The target was a YcfA family protein from Candidatus Woesebacteria.

Target sequence: MARLPILRPSELVKIIQKQGFVKDRHSGSHAIFVHSDGRWTSIPIHRKTIGKGLLRKILNDIKLSPSDLKKK

Starting antibody Fv, numbered sequentially along each chain: VH: EVQLVQSGAEVKKPGASVKVSCKASGYNFILVAKWWVRQAPGQGLEWIGYISPARREITYARKFQGRVTMTADTSTSTVYMELSSLRSEDTAVYYCARDGDDPDIQLEYWGQGTLVTVSS VL: DVQVTQSPSSLSASVGDRVTITCRSSQSLEDSDGDRYLSWYLHKPGKAPQLLIYEISNRLSGVPDRFSGSGSGTDFTLTISSLQPEDFATYYCQQDSPGSITFGQGTKVEIK

Co-folded model of the target and the binder:
Amino acid sequence: MARLPILRPSELVKIIQKQGFVKDRHSGSHAIFVHSDGRWTSIPIHRKTIGKGLLRKILNDIKLSPSDLKKK
Amino acid sequence: EVQLVQSGAEVKKPGASVKVSCKASGYNFILVAKWWVRQAPGQGLEWIGYISPARREITYARKFQGRVTMTADTSTSTVYMELSSLRSEDTAVYYCARDGDDPDIQLEYWGQGTLVTVSS
Amino acid sequence: DVQVTQSPSSLSASVGDRVTITCRSSQSLEDSDGDRYLSWYLHKPGKAPQLLIYEISNRLSGVPDRFSGSGSGTDFTLTISSLQPEDFATYYCQQDSPGSITFGQGTKVEIK
């Protein structure tokens, strides 16, 4: 069972941008990211790290597995 | 380069409607929400709402709810803002804008503005 | 909605002067998670508004070092350390706390 990494928001943003996600807009302290295939999620951009529960929710939103977070 | 090009100035009578266009280029139009802001003479900037084509989401500021309609045409990369039941206080420069690409930056790119004048 | 109020409404200053503009919000623009909801814009007649400062104090790339933002809670300041002729403009603070987006009424900076 793969463990979820501890990520900064900037690190997660870089990962999903490589997957084709683009910032749609702010929603308060969150940035919304969308993909041309209709997937989207909201990422808190001002936190030091992303909590593992929230990271799991984000991965579900965008259909990525924990192993996808380890790719360059 | 990101560009937002708006339609030309309009003169309207009270009670009429106006539809302002904003044509986007230099990025994937569908993926980035567009905002509308106005400035009346002698007044500050005022948010009207936003439209997200990708998420099919539209939100209007409470002040404009019921009088504003925003639409997007993906085939021409153009968003529209229509304001109905115009009054003299709706005289303003209307701007479209989008967020910057940096996650932390809001409203970095702006159109040139469209003057709408409402007069008898 | 969260209200923001600027002071002063207008000011006149000479090239080289230090200019200070304040913005006060009706509620805190910082939350317990450290999120900060205050930006500063510059607007010149006939031009589009320009973002200068985001998240209270972060200068946008390409904005000259003479512009700085500071403050906390409900009280915020934009400072121009040495006013230049091109800084003639109206300046706005803007808040984006969850639930609303509002701008201040603006501060017109006139060059003597």

All structures and binding outcomes here were computed, and none was tested by experiment.

As far as predicted binding went, heavy-chain D104->E was beneficial. The CDR-H3 aspartate had only grazed target K23, I45 and H46, whereas glutamate rested against I45, probably because its extra methylene gave it the reach. This mutant became the running best.

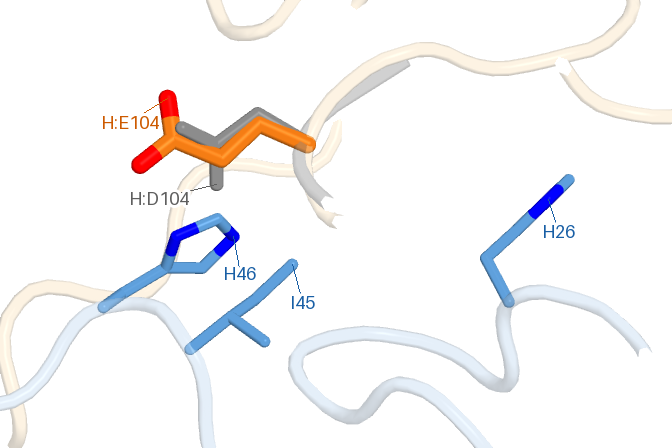
Heavy-chain D104->E near target H26, I45 and H46, with the old side chain gray, the new one orange and target residues blue. Only one of the repeated predictions is pictured each time, with dashes for its possible hydrogen bonds; only those that persist from model to model count as bonds in the text.

Predicted binding after heavy-chain W35->H was worse than that of the running best. The CDR-H1 tryptophan had lain against target R25 and H26, but the smaller histidine hardly reached R25. Heavy-chain E57 also lost its salt bridge to R25, and heavy-chain D99 its hydrogen bond to H26, suggesting that the indole helped organize this patch.

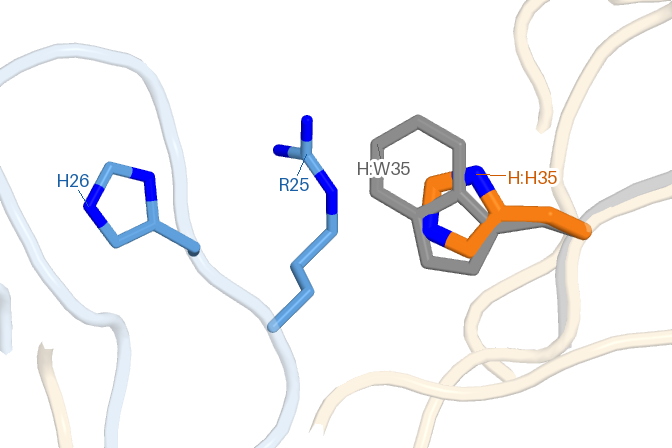
Heavy-chain W35->H beside target R25 and H26.

With heavy-chain W35->H, E104->D and Q106->Y, predicted affinity fell sharply. The old residues had covered target R25, H26 and I45, and the mutant could not be placed reliably. The first two mutations were each unfavorable alone, so the tyrosine's part remained unknown.

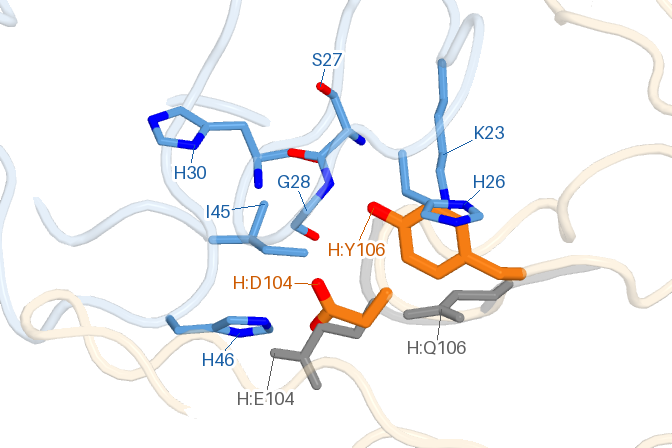
Heavy-chain E104->D and Q106->Y, overlaid on the earlier pose near target H26 and I45.

The binder was next changed by heavy-chain P103->S and light-chain D35->L. What followed was a large impairment of modelled binding, with no dependable bound structure. The CDR-H3 proline had sat against hydrophobic target V13, F33 and I45, and the CDR-L1 aspartate against target S29. Polar serine plausibly suited that greasy patch poorly, though neither mutation was tried alone.

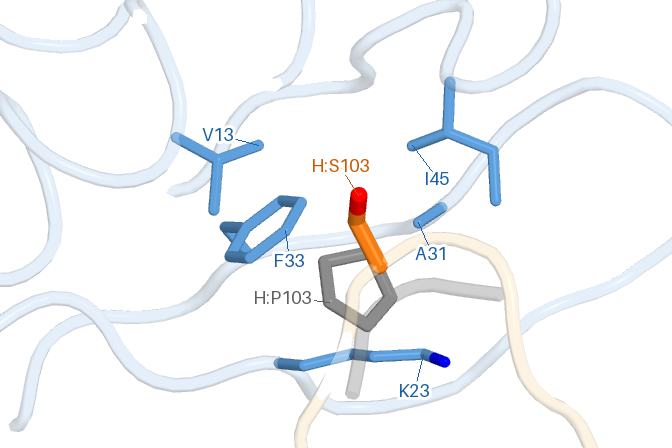
Heavy-chain P103->S near target V13, K23, F33 and I45.

When heavy-chain A33->N was introduced into the running best, predicted binding was greatly weakened. This CDR-H1 alanine had nestled against target D24 and R25, its backbone hydrogen-bonded to D24. The mutant's placement was uncertain, but asparagine may have been too large for so close an approach.

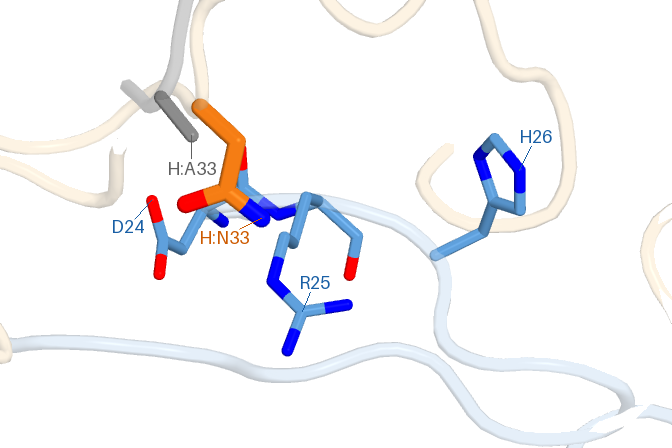
Heavy-chain A33->N, overlaid on the earlier pose beside target D24, R25 and H26.

The heavy-chain L31->N mutant was predicted to bind about as well as the running best and was not kept. Leucine, in CDR-H1, had touched target V22, V34 and S36, while asparagine found no lasting partner. Heavy-chain V32 gained contact with target D24, but a hydrogen bond to target K23 and a salt bridge to target R47 disappeared. The contacts did not readily explain the tie.

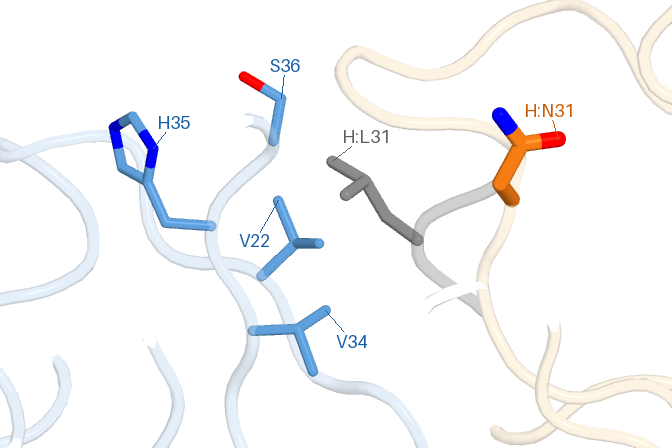
Heavy-chain L31->N near target V22, V34 and S36.

For predicted binding, the combination of heavy-chain V32->S, Y50->D and G100->D was highly detrimental. Y50 in CDR-H2 had lain against target R25 and hydrogen-bonded to it, the G100 backbone had bonded to target K23, and V32 had made only glancing contact. No convincing complex emerged. Losing the aromatic ring or crowding the glycine site could each have contributed.

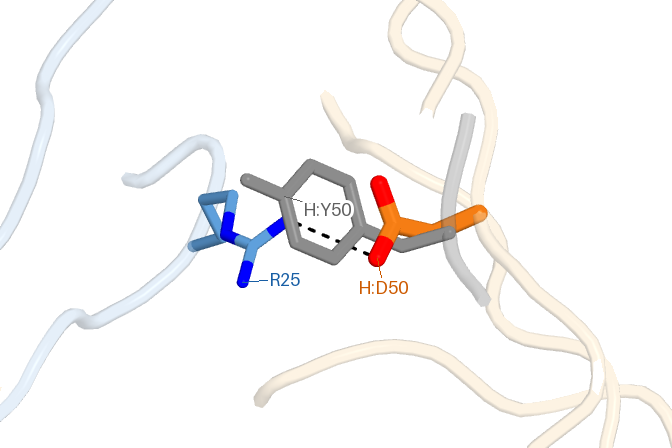
Heavy-chain Y50->D beside target R25.

Computed binding after heavy-chain W35->H with light-chain R36->T and I56->V was on par with that of the running best, which stayed in place. Histidine again made scant contact with target R25, and neither new light-chain residue held the target. However, light-chain D31 now met target S29, and light-chain Y37 met target H26 and I45, perhaps offsetting the missing tryptophan.

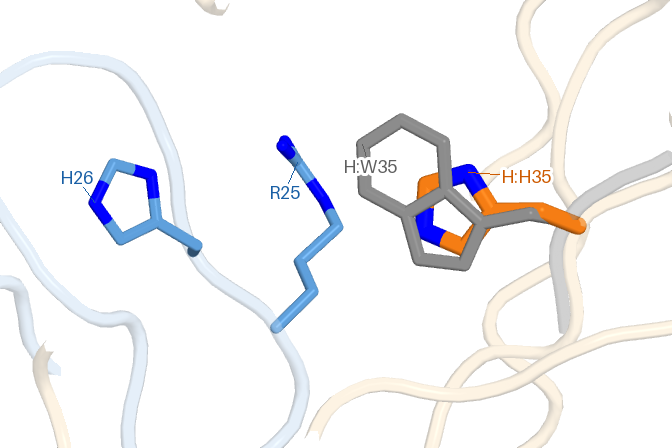
Heavy-chain W35->H with target R25 and H26.

With heavy-chain E104->D and light-chain P98->N, predicted affinity fell. The shorter aspartate gave up the packing against target I45, and heavy-chain W35 and D99 lost contacts with target H26. Light-chain position 98 had no stable contact either way. The result fitted the earlier preference for glutamate, although removing the CDR-L3 proline may also have mattered.

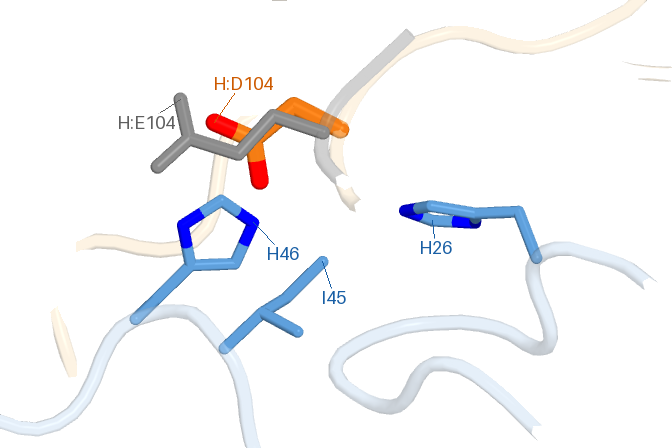
Heavy-chain E104->D near target H26, I45 and H46.

Heavy-chain P103->V and Q106->E were then made together, and modelled binding was impaired. Valine kept proline's contacts with target V13, K23, F33 and I45, and glutamate stayed against target H26 as glutamine had. Only the contact between heavy-chain E104 and I45 was lost, so a looser CDR-H3 or the added charge may have been responsible.

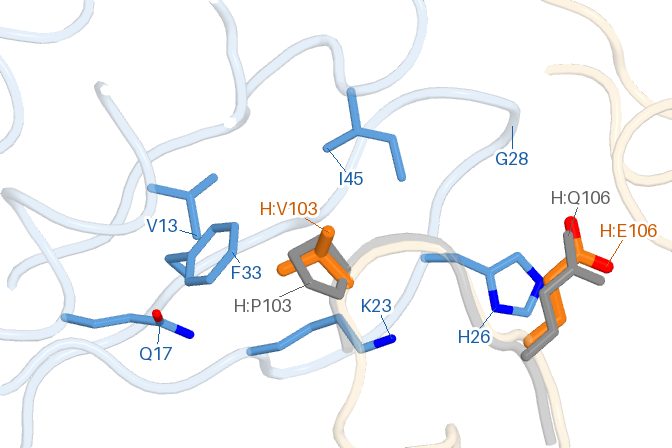
Heavy-chain P103->V and Q106->E near target V13, H26, F33 and I45.

When heavy-chain L31->H, R55->F and P103->Y were introduced, predicted binding was much weakened, leaving no trustworthy pose. R55 in CDR-H2 had formed a salt bridge with target D24 and leaned on target I32 and W40. Phenylalanine could not supply that charge, and the rings replacing L31 and P103 may have fitted their largely hydrophobic sites poorly. The three effects could not be separated.

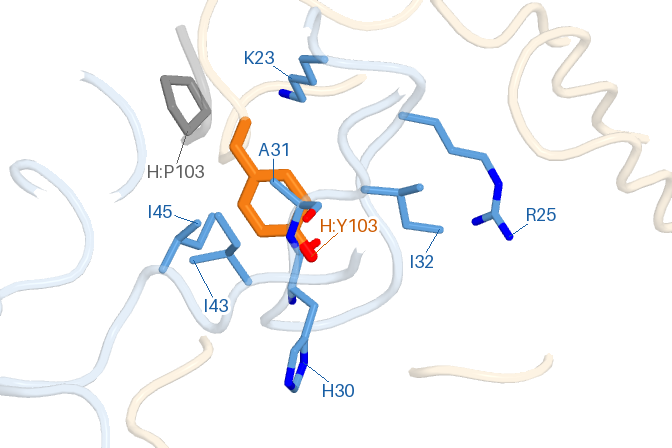
Heavy-chain P103->Y, overlaid on the earlier pose near target K23, A31 and I45.

The mutant carrying light-chain R36->I and D96->L was predicted to bind better and became the running best. In CDR-L3, leucine stayed against target H26 without aspartate's hydrogen bond. In CDR-L1, isoleucine lost arginine's faint contact with target H46. Light-chain Y37 gained contact with H26 while several heavy-chain contacts lapsed, so the reason for the gain was unclear.

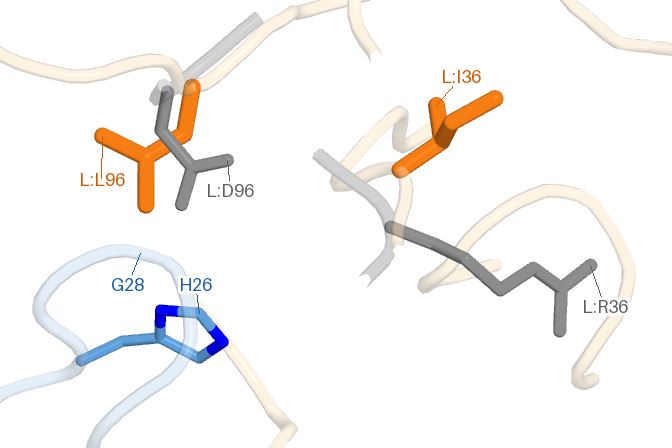
Light-chain D96->L and R36->I with target H26 and G28.

In terms of predicted binding, heavy-chain I105->P with light-chain Y37->S and L96->D was beneficial, and all three were carried forward. Proline traded a backbone hydrogen bond to target K23 for packing against target H26. Tyrosine had spanned target H26, G28, S29 and H46, whereas serine touched only G28. The restored aspartate hydrogen-bonded to the G28 backbone, where leucine had contacted H26. A stiffer CDR-H3 and less light-chain bulk may together have let this stretch of the target settle differently.

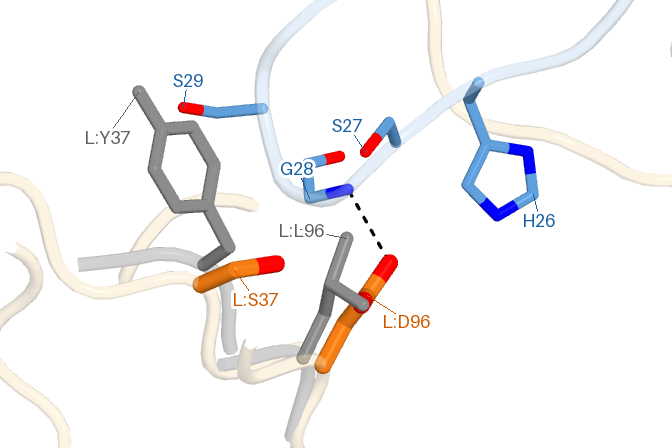
Light-chain Y37->S and L96->D near target H26, G28 and S29, with the old binder overlaid on the new pose.

Expected binding after heavy-chain W35->H, E104->G and P105->I was far worse than that of the running best. Histidine lost most of tryptophan's contact with target R25 and H26. The backbone hydrogen bond at position 104 moved from target K23 to H26, and isoleucine bonded to K23 instead of lying against H26. Heavy-chain D99 lost its salt bridge to K23, and gains elsewhere apparently did not make up for these changes.

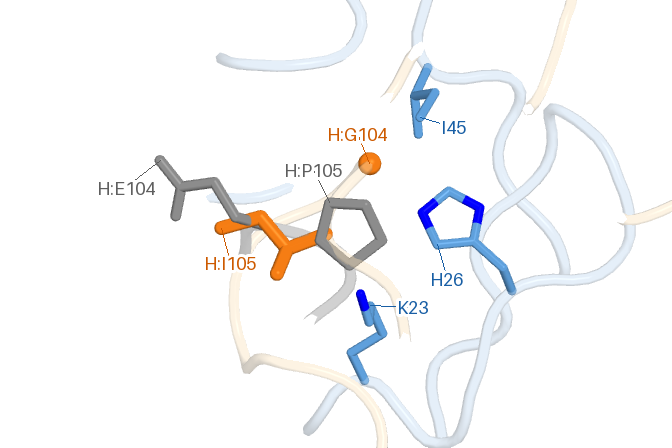
Heavy-chain P105->I and E104->G near target K23, H26 and I45, with the old binder overlaid on the new pose.

With heavy-chain A54->M and light-chain Y54->Q, computed affinity fell. Methionine extended the CDR-H2 contact from target V34 to S36 and G38, but glutamine lost the framework tyrosine's packing against target I45. Light-chain E55 also lost its hydrogen bond to target S29. New hydrogen bonds formed elsewhere, and the decline could not be assigned to either mutation.

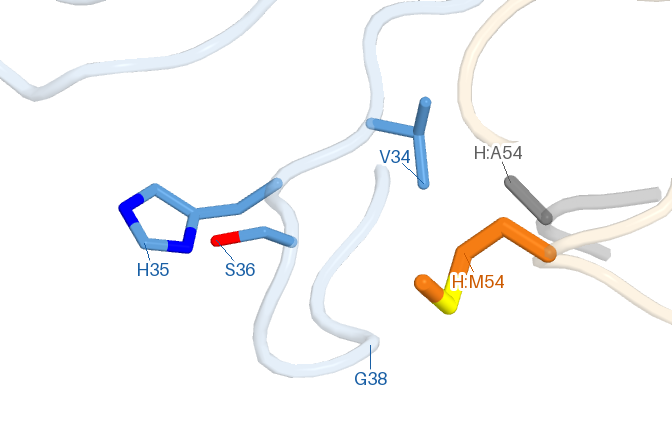
Heavy-chain A54->M near target V34, S36 and G38.

The binder was changed by heavy-chain D101->Y, and a severe impairment of predicted binding followed. The CDR-H3 aspartate had only brushed target Q17 and K23, and the mutant had no reliable pose, so contacts explained little. The loop may have needed the negative charge or lacked room for a ring.

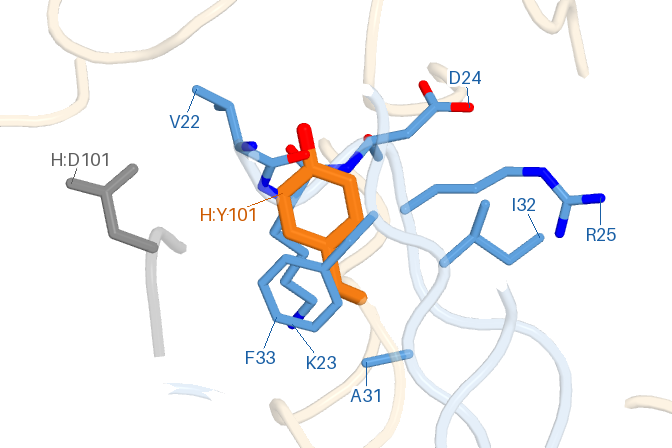
Heavy-chain D101->Y, overlaid on the earlier pose near target V22, K23 and D24.

When heavy-chain L31->A was introduced into the running best, modelled binding was weakened. Alanine gave up leucine's contacts with target V22, V34 and S36 and merely skimmed target D24, while heavy-chain W35 lost its packing against target R25. Since asparagine had been tolerated in an earlier background, size may have mattered more here than hydrophobicity.

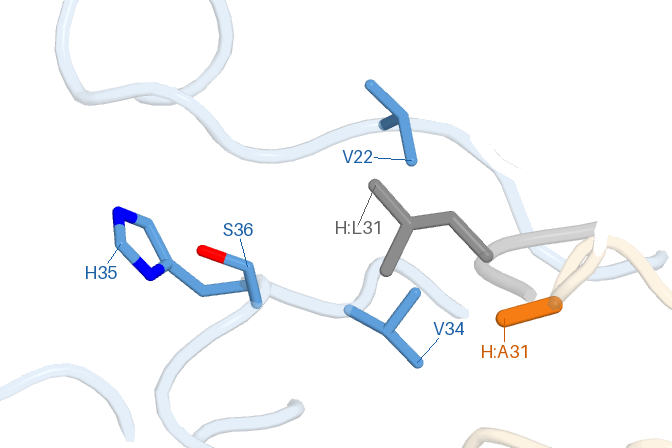
Heavy-chain L31->A near target V22, V34 and S36.

The best design overall carried heavy-chain D104->E and I105->P with light-chain R36->I and Y37->S. It was predicted to bind far better than the start, with a confidently modelled interface.

Final sequence: VH: EVQLVQSGAEVKKPGASVKVSCKASGYNFILVAKWWVRQAPGQGLEWIGYISPARREITYARKFQGRVTMTADTSTSTVYMELSSLRSEDTAVYYCARDGDDPEPQLEYWGQGTLVTVSS VL: DVQVTQSPSSLSASVGDRVTITCRSSQSLEDSDGDISLSWYLHKPGKAPQLLIYEISNRLSGVPDRFSGSGSGTDFTLTISSLQPEDFATYYCQQDSPGSITFGQGTKVEIK

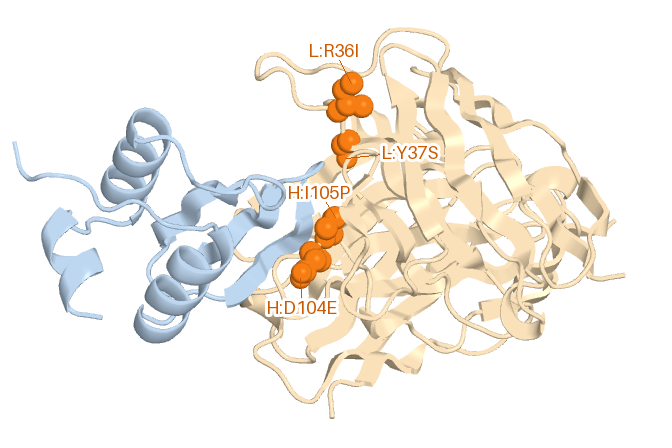
The final complex, with the target pale blue, the binder pale orange and side chains that differ from the start as orange spheres.

The predictions favored a binder whose heavy chain gripped the target strand from K23 to H26. On the heavy chain, that meant a small A33 with its backbone bonded to target D24, aromatic W35 and Y50 against target R25, and complementary charges: R55 for target D24, E57 for target R25 and D99 for target K23. In CDR-H3 they favored aspartate at 101, proline at 103 against target V13, and glutamate over aspartate at 104. Heavy-chain P105 against target H26 was favored as a set with a small light-chain S37 and a hydrogen-bonding light-chain D96 at target G28.

The clearest things to avoid were heavy-chain A33->N, D101->Y and L31->A, along with heavy-chain W35->H, which broke even only alongside light-chain mutations. Replacing heavy-chain Y50, R55 or P103, or light-chain Y54, was also disfavored, though that evidence came only from combined mutations.